The target is the exodeoxyribonuclease 7 small subunit of Mycobacterium avium.

Target sequence (residues named without a prefix): MANNKKDEQAAAATPISRLGYEACRDELIEVVRQLEQGGLDLDASLNLWERGEQLAKRCEEHLAGARKRIEDALAAGEADDD

Starting antibody Fv (heavy chain H: and light chain L:, each numbered sequentially): VH: EVQLVQSGAEVKKPGESLKISCKGSGYNFTAYYIGWVRQMPGKGLEWMGIINPFLSFATYSPSFQGQVTISADKSITTAYLQWSSLKASDTAMYYCARAFANVYLDYWGQGTLVTVSS VL: DIVMTQTPLSSPVTLGQPASISCRSSQSLEDVFGWILLSWLQQRPGQPPRLLIYDVSNRASGVPDRFSGSGAGTDFTLKISRVEAEDVGVYYCMQVVEYPHTFGGGTKVEIK

Computed backbone of the complex, before any changes:
Amino acid sequence: MANNKKDEQAAAATPISRLGYEACRDELIEVVRQLEQGGLDLDASLNLWERGEQLAKRCEEHLAGARKRIEDALAAGEADDD
Amino acid sequence: EVQLVQSGAEVKKPGESLKISCKGSGYNFTAYYIGWVRQMPGKGLEWMGIINPFLSFATYSPSFQGQVTISADKSITTAYLQWSSLKASDTAMYYCARAFANVYLDYWGQGTLVTVSS
Amino acid sequence: DIVMTQTPLSSPVTLGQPASISCRSSQSLEDVFGWILLSWLQQRPGQPPRLLIYDVSNRASGVPDRFSGSGAGTDFTLKISRVEAEDVGVYYCMQVVEYPHTFGGGTKVEIK
């Protein structure tokens, strides 16, 4: 379940593991926008890029979970029809 | 100790602008979202929206989209709620709250009473 | 939007007796990782809300164990095992599974 101590000790940004899909997606879009705008020094750009990678992975995990939920629902409906 | 301290009560007329503040202390400000909640007199709670102060990116409830602006200044650990033109129907108590990730509102400010009357 | 419906609207309770508050959601609050994203807030008279319960049943820091939460699917319950004078106030359920986050209409607990 939730590990509040670990989450409170996370880096300067919100812990990604508890973000919902919409938040992950919205943050990822904004990270890409800021990187594309330029004007950040190398360290800031690398930190933002690294967060973007983590957000993209979490978005993929959300989508995989949604696909599995749909697949399970379809399989259950087929079993009922039989 | 985690604290969210809001700016003082406001008495305004319709059409006036207003910006109220919420200063966080006792925690890493950019590690948590800040949400804004409206409570009209004698009524329940309404989620207005939430901001990621690390990215300065806000998301709004459809009911409040285009009605208010949520912003943050991380250099002074402060979030803001702003109206460009107040209406009498904006009379309410406004709370800020810290969100764990983008979800549970775990620490709340004391509220800012906004009264808009002609 | 997920609609959150609380009952009763008002719950007058004799001091020391239990109280039970119901919250029903218009759809499941379970996310794709299995988290059930329902919280309970307490608002004492003249005070801001405070978090009581998160993830259906986990008490927030400093919340007495006379408060317990339960539920699954779309039906959730907050129980106060023995109501004390300090428990007077309005209780709200809140879903945080999808935007916009939404609250129940509130249940007023008062001593009769």
């Amino acid at each position: 379940m939730a590990n509040n101590k670990k989450d409170e000790q996370a880096a300067a940004a919100t812990p990604i593991s508890r973000l919902g899909y919409e938040a992950c997606r919205d943050e990822l879009i904004e990270v890409v926008r800021q990187l594309e705008q330029g004007g950040l020094d190398l360290d800031a750009s690398l930190n933002l890029w690294e967060r973007g990678e983590q957000l993209a992975k979490r978005c993929e995990e959300h989508l995989a979970g949604a696909r599995k939920r749909i697949e399970d629902a379809l399989a259950a409906g087929e079993a009922d029809d039989d | 100790e985690v604290q969210l301290v809001q700016s003082g009560a406001e008495v305004k007329k319709p059409g006036e602008s207003l910006k109220i503040s919420c200063k966080g202390s006792g925690y890493n400000f950019t590690a948590y979202y800040i949400g804004w909640v409206r409570q009209m007199p004698g009524k329940g709670l309404e989620w207005m929206g939430i901001i990621n102060p690390f990215l300065s990116f806000a998301t709004y409830s459809p009911s409040f989209q285009g009605q208010v602006t949520i912003s943050a200044d991380k250099s002074i650990t402060t979030a803001y709620l702003q109206w460009s033109s107040l209406k009498a129907s904006d009379t309410a108590m406004y709370y800020c709250a810290r969100a764990f990730a983008n979800v549970y509102l775990d620490y709340w400010g004391q509220g800012t009473l906004v009264t808009v009357s002609s | 939007d997920i609609v959150m419906t609380q009952t009763p609207l008002s719950s007058p309770v004799t001091l020391g007796q239990p109280a039970s508050i119901s919250c029903r959601s218009s759809q499941s609050l379970e996310d794709v990782f299995g988290w059930i994203l329902l919280s309970w807030l307490q608002q004492r008279p003249g005070q801001p809300p405070r978090l009581l319960i998160y993830d259906v049943s986990n008490r927030a820091s400093g919340v007495p164990d006379r408060f317990s939460g339960s539920g699954a699917g779309t039906d959730f319950t907050l129980k106060i095992s023995r109501v004390e004078a300090e428990d007077v106030g309005v209780y709200y359920c809140m879903q945080v599974v999808e935007y916009p986050h939404t609250f129940g209409g509130g249940t007023k607990v008062e001593i009769k």

All structures and binding effects described here are computed, and none is measured.

Problem: How would binding shift with lysine in place of H:Tyr33 and valine in place of H:Phe100?

Solution: It would probably strengthen. H:Tyr33 lies against the target's Thr14, Leu19 and Glu27, hydrogen bonding to the last, while lysine forms a salt bridge with Glu27. H:Val100 gives up the phenylalanine's contact with Arg18, but the binder shifts and H:Val103 meets that arginine instead. Neither substitution can be credited alone. Both carry forward, making this mutant the parent, the best design so far.

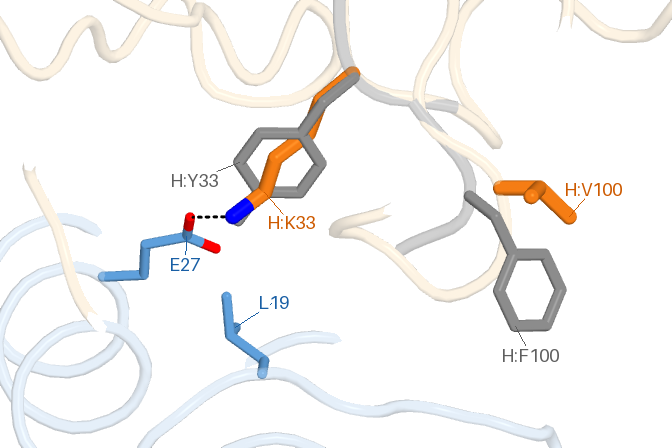
Lysine at H:33 and valine at H:100 with target Leu19 and Glu27, the old binder overlaid on the new pose (old side chains gray, new orange, target blue). In every panel, a dashed line is a polar contact in that particular model; only those that persist from model to model count as bonds in the text.

Problem: Were the binder to carry proline in place of H:Asn102, how would it fare against the parent?

Solution: Likely far worse. The asparagine rests against Leu19, and the mutant cannot be placed reliably on the target. Proline restricts the backbone, which may not suit the CDR-H3 loop in this parent.

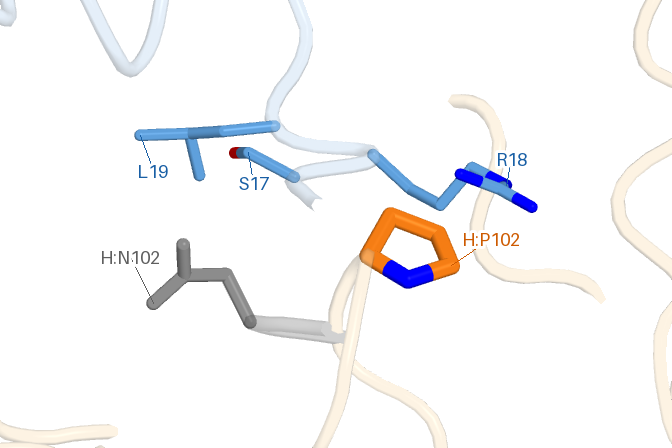
Proline at H:102, overlaid on the parent's pose, with target Ser17, Arg18 and Leu19.

Problem: What is the predicted effect of leucine in place of both L:Asp31 and L:Tyr99?

Solution: Strongly negative. In the parent, the backbone of L:Asp31 hydrogen bonds to Arg69 and L:Tyr99 covers Ala23. No dependable complex emerges for the mutant. Losing the aspartate may disturb its loop, or leucine may be a poor stand-in for the broad ring.

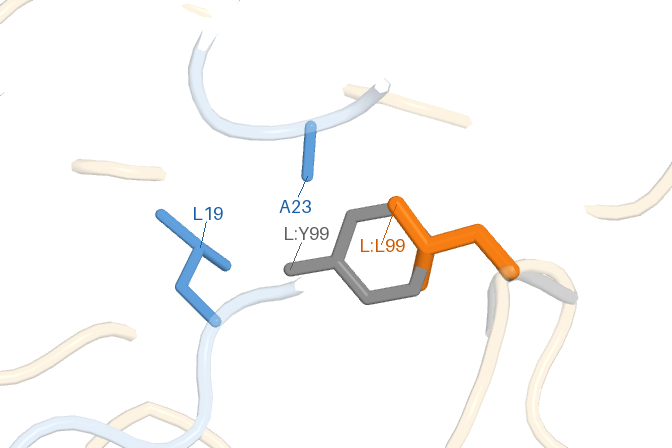
Leucine at L:99, overlaid on the parent's pose, with target Leu19 and Ala23.

Problem: What do arginine in place of H:Ala101 and asparagine in place of L:Glu30 do to affinity?

Solution: They are predicted to reduce it sharply. H:Ala101 sits against Arg18, whereas L:Glu30 only grazes Arg69. The mutant's placement is uncertain. Repulsion between the new arginine and Arg18 is plausible, though the light-chain substitution may contribute.

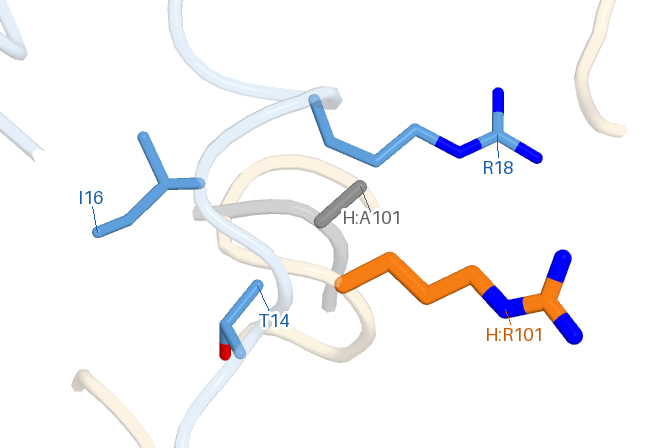
Arginine at H:101 with target Thr14, Ile16 and Arg18.

Problem: Do tryptophan in place of H:Lys33 and glutamine in place of L:Phe33 help or damage the interface?

Solution: Binding likely suffers badly. Tryptophan cannot keep the salt bridge to Glu27, and glutamine lacks the ring that lies across Arg58, Glu61 and His62. Either loss could matter, and there is no trustworthy model of the new contacts.

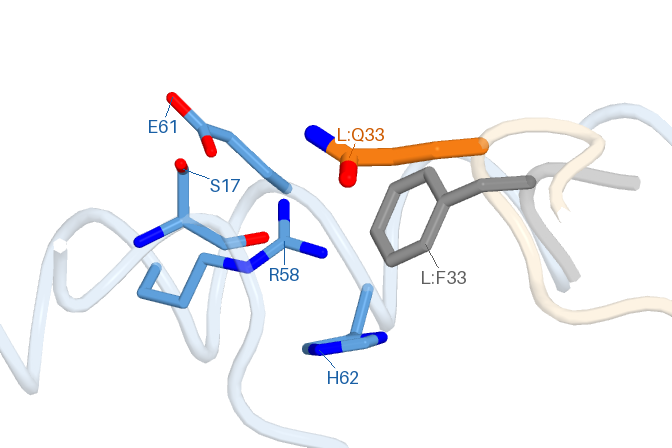
Glutamine at L:33 with target Ser17, Arg58, Glu61 and His62.

Problem: How would binding shift with glutamine in place of H:Val103?

Solution: It would likely weaken greatly. Valine nestles against Arg18, while the mutant finds no clear binding position. Since this is the only substitution, the site appears to prefer a compact, nonpolar side chain to a longer, polar one.

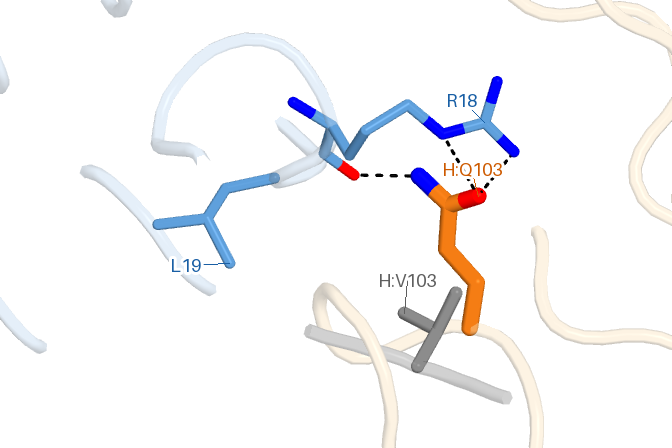
Glutamine at H:103 with target Arg18 and Leu19.

Problem: With isoleucine in place of H:Phe57 and aspartate in place of L:Tyr54, how would the binder compare with the parent?

Solution: Likely far worse. H:Phe57 spans Asp26, Glu27 and Glu30 on a target helix, and isoleucine may cover that surface less well. The framework residue L:Tyr54 has no lasting target contact, but could support nearby loops. The mutant's structure is too uncertain to separate these explanations.

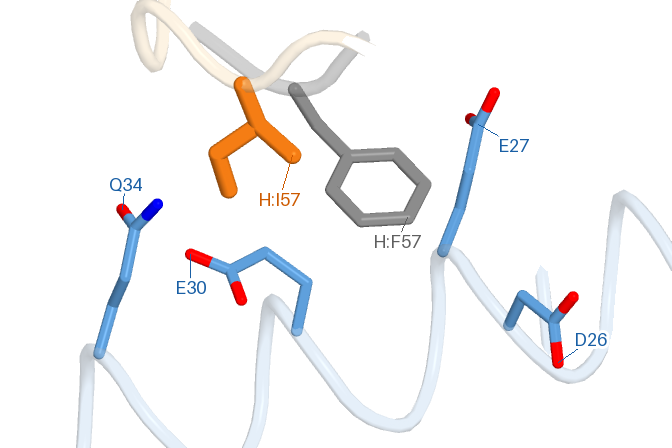
Isoleucine at H:57, overlaid on the parent's pose, with target Asp26, Glu27 and Glu30.

Problem: In brief, what is the expected effect of methionine in place of H:Phe54 and serine in place of L:Val32?

Solution: Strongly negative. H:Phe54 presses on Asn47, Leu48 and Arg51, and L:Val32 fits against His62, Gly65 and Ala66. A flexible methionine and a small, polar serine may loosen both patches, although the mutant yields no reliable arrangement to inspect.

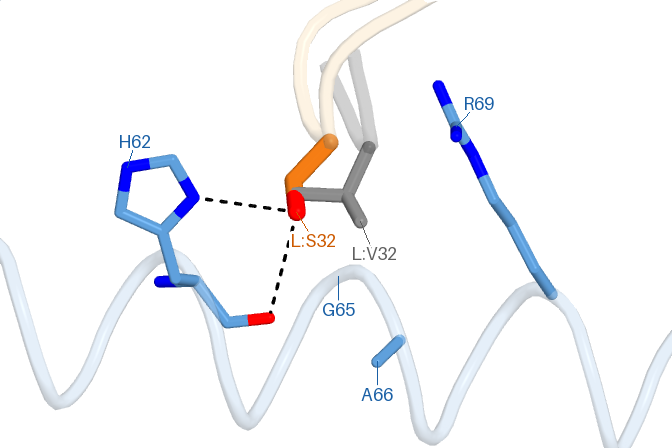
Serine at L:32 with target His62, Gly65, Ala66 and Arg69.

Problem: What does glutamate in place of H:Ala101 do to affinity?

Solution: It is predicted to raise it. Alanine simply touches Arg18. Glutamate keeps that contact and adds a salt bridge to Arg18 and a hydrogen bond to Ser17, while neighboring H:Asn102 gains a hydrogen bond to the Ser17 backbone. Complementary charge probably helps, consistent with the poor showing of the mutant carrying arginine here. H:Glu101 joins the parent.

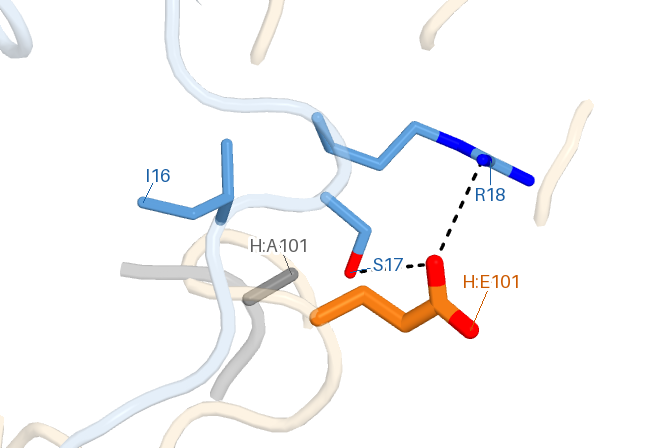
Glutamate at H:101 with target Ile16, Ser17 and Arg18.

Problem: Do proline in place of H:Asn52 and tyrosine in place of L:Trp35 benefit or harm the interface?

Solution: Binding likely suffers severely. Proline cannot supply the asparagine's hydrogen bond to Glu27, and tyrosine offers Arg18 a smaller ring than tryptophan does. With no credible bound structure for the mutant, either remains a possible cause.

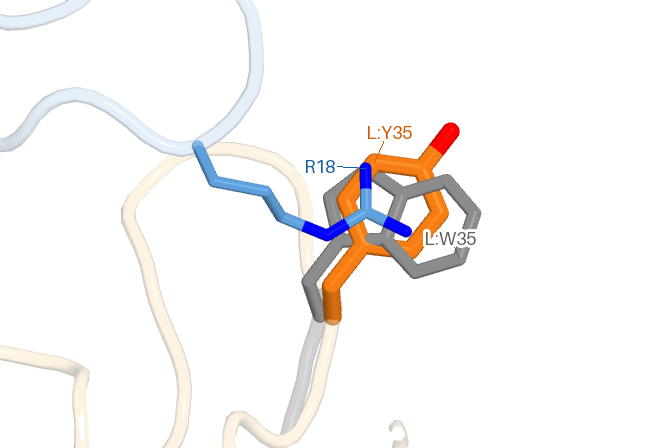
Tyrosine at L:35, overlaid on the parent's pose, with target Arg18.

Problem: How would binding shift with tyrosine in place of H:Lys33 and proline in place of H:Asn102?

Solution: It would probably strengthen. The restored tyrosine trades the salt bridge for a hydrogen bond to Glu27 and packing against Leu19 and Glu27. Proline gives up hydrogen bonds to the backbone of Pro15 and Ser17, but touches Ile16 as well as Leu19. H:Glu101 gains a backbone-to-backbone hydrogen bond with Arg18, and H:Asn52 and H:Leu55 settle against Glu27 and Glu30, respectively.

Proline alone fares far worse in the earlier parent, so its value seems to depend on H:Tyr33, H:Glu101 or both. Both substitutions carry forward.

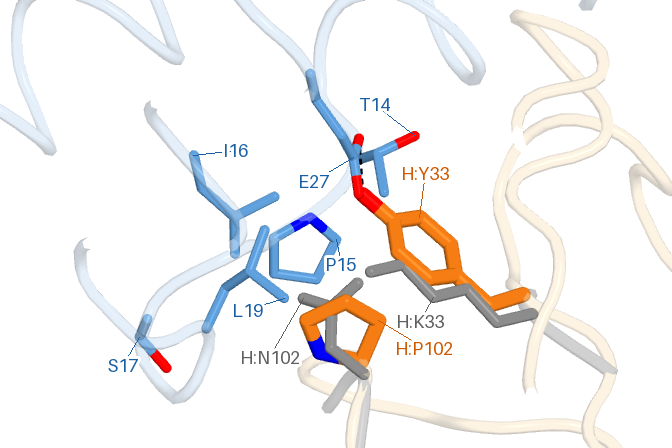
Proline at H:102 and tyrosine at H:33 with target Pro15, Ile16, Ser17, Leu19 and Glu27.

Problem: Were the binder to carry histidine in place of H:Glu101 and glutamine in place of L:Asp31, how would it fare?

Solution: Likely far worse than the parent. H:Glu101 engages Ser17 and Arg18, and the L:Asp31 backbone bonds to Arg69. Each substitution removes a negative charge near a target arginine, which may explain the drop, but the mutant's own contacts are unresolved.

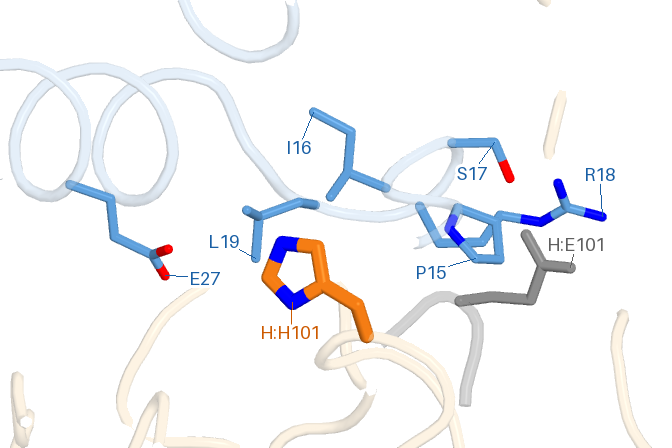
Histidine at H:101, overlaid on the parent's pose, with target Ile16, Ser17, Arg18 and Leu19.

Problem: What is the predicted effect of phenylalanine in place of H:Asn52 and tyrosine in place of H:Phe57?

Solution: Strongly negative. H:Phe52 loses the hydrogen bond to Glu27 and lies against Thr14, Glu27 and Arg51. H:Tyr57 gains a hydrogen bond to Asp26 but leaves Glu27, and H:Tyr33 parts from Leu19. A looser hold on Glu27 may contribute, though these contacts do not clearly explain so large a loss.

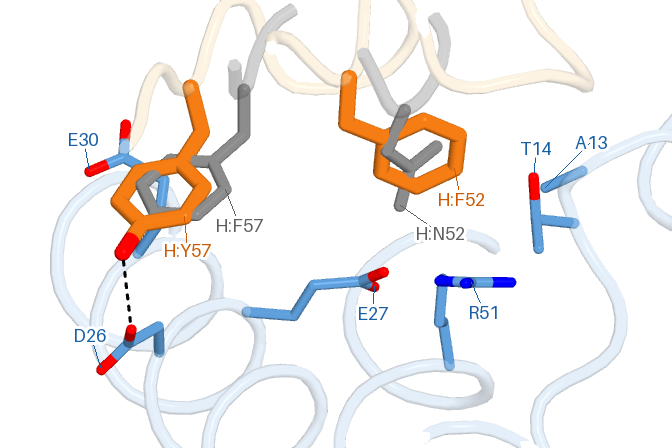
Tyrosine at H:57 and phenylalanine at H:52 with target Thr14, Asp26, Glu27, Glu30 and Arg51.

Problem: What do glutamate in place of L:Val32 and lysine in place of L:Phe33 do to affinity?

Solution: They are expected to reduce it. Glutamate hydrogen bonds to His62 and still touches Gly65, but loses the valine's packing against His62 and Ala66. Lysine forms a salt bridge with Glu61, yet no longer covers Arg58 and His62, and brings its positive charge close to Arg58. L:Asp31 swaps its backbone bond to Arg69 for a salt bridge with Arg58. The new polar contacts apparently do not repay the lost packing and added repulsion.

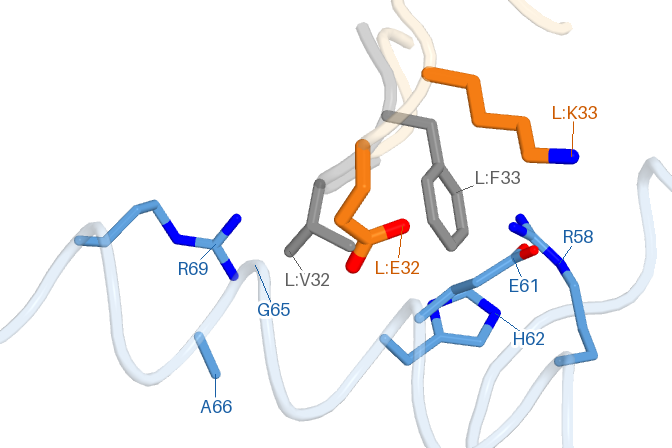
Glutamate at L:32 and lysine at L:33 with target Arg58, Glu61, His62, Gly65 and Ala66.

Problem: Do phenylalanine in place of H:Asn52 and leucine in place of L:Val97 help or damage the interface?

Solution: They likely benefit binding. H:Phe52 leaves the asparagine's partner, Glu27, to lie against Thr14 and Arg51. L:Leu97 just brushes Gly20, where valine has no stable contact. H:Tyr33 gains a hydrogen bond to Arg51, and H:Thr30 and H:Ala31 close onto Ala11, although H:Tyr33 loses Leu19 and H:Leu55 loses Glu30.

The contrast with the earlier H:Phe52 mutant suggests that H:Tyr57 is harmful, that L:Leu97 helps, or both. This mutant becomes the parent.

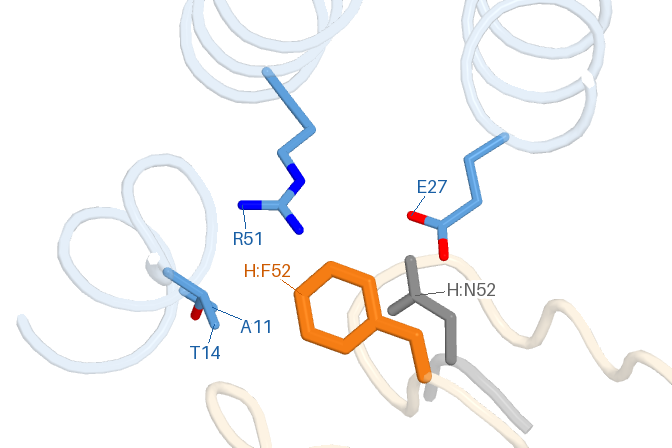
Phenylalanine at H:52 with target Ala11, Thr14, Glu27 and Arg51.

Problem: How would binding shift with asparagine in place of L:Tyr99?

Solution: It would likely weaken greatly. Tyrosine reaches Ala23, whereas the shorter asparagine makes no persistent contact. The binder moves, so that H:Pro102 meets Arg18 while H:Asn28 loses Asp7 and H:Thr30 loses Ala11. The ring may therefore help set the orientation of the whole Fv.

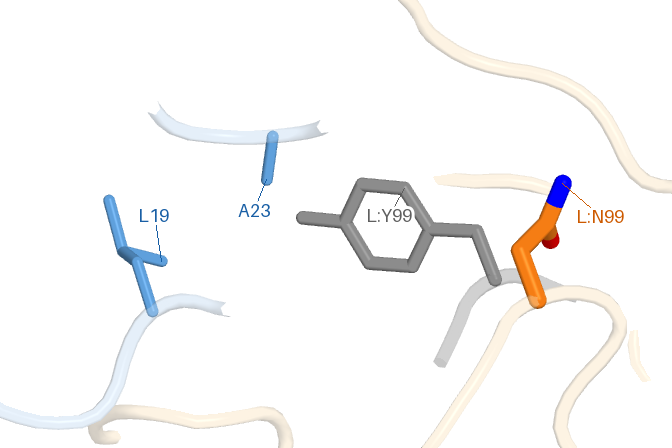
Asparagine at L:99 with target Leu19 and Ala23.

Problem: Were the binder to carry asparagine in place of H:Phe57, how would it fare against the parent?

Solution: Likely far worse. Phenylalanine stretches across Asp26, Glu27 and Glu30, but asparagine retains only Glu30. As the binder repositions, H:Phe52 picks up Glu27, and the contacts of H:Asn28 with Asp7 and H:Thr30 with Ala11 disappear. Although acidic, this helix seems better served by a broad ring than by a small polar group.

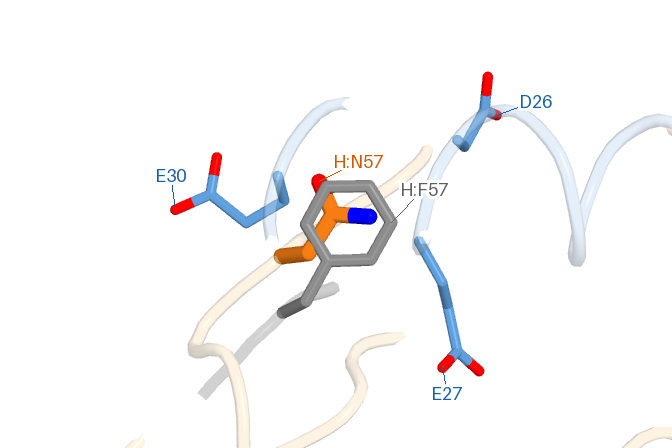
Asparagine at H:57 with target Asp26, Glu27 and Glu30.

The best design overall is the mutant that adds H:Phe52 and L:Leu97 to the inherited H:Val100, H:Glu101 and H:Pro102, with H:Tyr33 as at the start. It is predicted to bind far better than the starting design, and its interface is modelled with confidence.

Its sequence: VH: EVQLVQSGAEVKKPGESLKISCKGSGYNFTAYYIGWVRQMPGKGLEWMGIIFPFLSFATYSPSFQGQVTISADKSITTAYLQWSSLKASDTAMYYCARAVEPVYLDYWGQGTLVTVSS VL: DIVMTQTPLSSPVTLGQPASISCRSSQSLEDVFGWILLSWLQQRPGQPPRLLIYDVSNRASGVPDRFSGSGAGTDFTLKISRVEAEDVGVYYCMQVLEYPHTFGGGTKVEIK

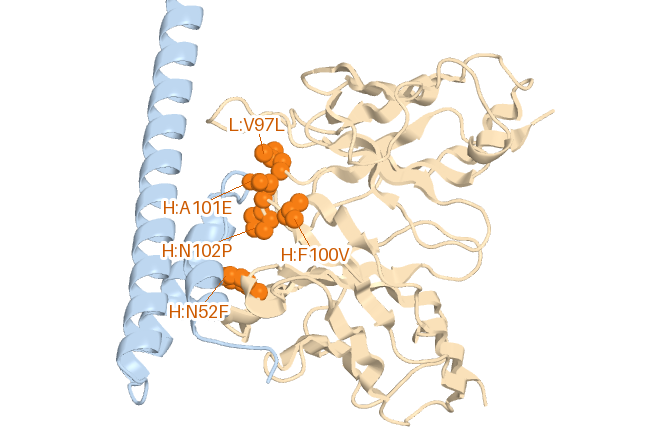
The whole final complex, with the target pale blue, the binder pale orange and side chains that differ from the start as orange spheres.

The predictions favor a binder that surrounds the target's Ile16 to Leu19 loop. Single substitutions support glutamate at H:101 and compact valine at H:103, both against Arg18, which L:Trp35, L:Leu37 and L:Asp55 also engage. Proline at H:102 is favored in the company of H:Tyr33 and H:Glu101.

On the target's helices, the predictions favor aromatic rings, most clearly H:Phe57 across Asp26, Glu27 and Glu30, and L:Tyr99 on Ala23. Paired substitutions give less direct support to H:Tyr33 bonding with Glu27 and Arg51, H:Phe52 and H:Phe54 around Arg51, and nonpolar L:Val32 and L:Phe33 along Arg58 to Gly65. They argue against positive charge beside Arg18 or Arg58, against replacing L:Asp31, and against trading packed side chains for polar ones merely because the target's surface is charged.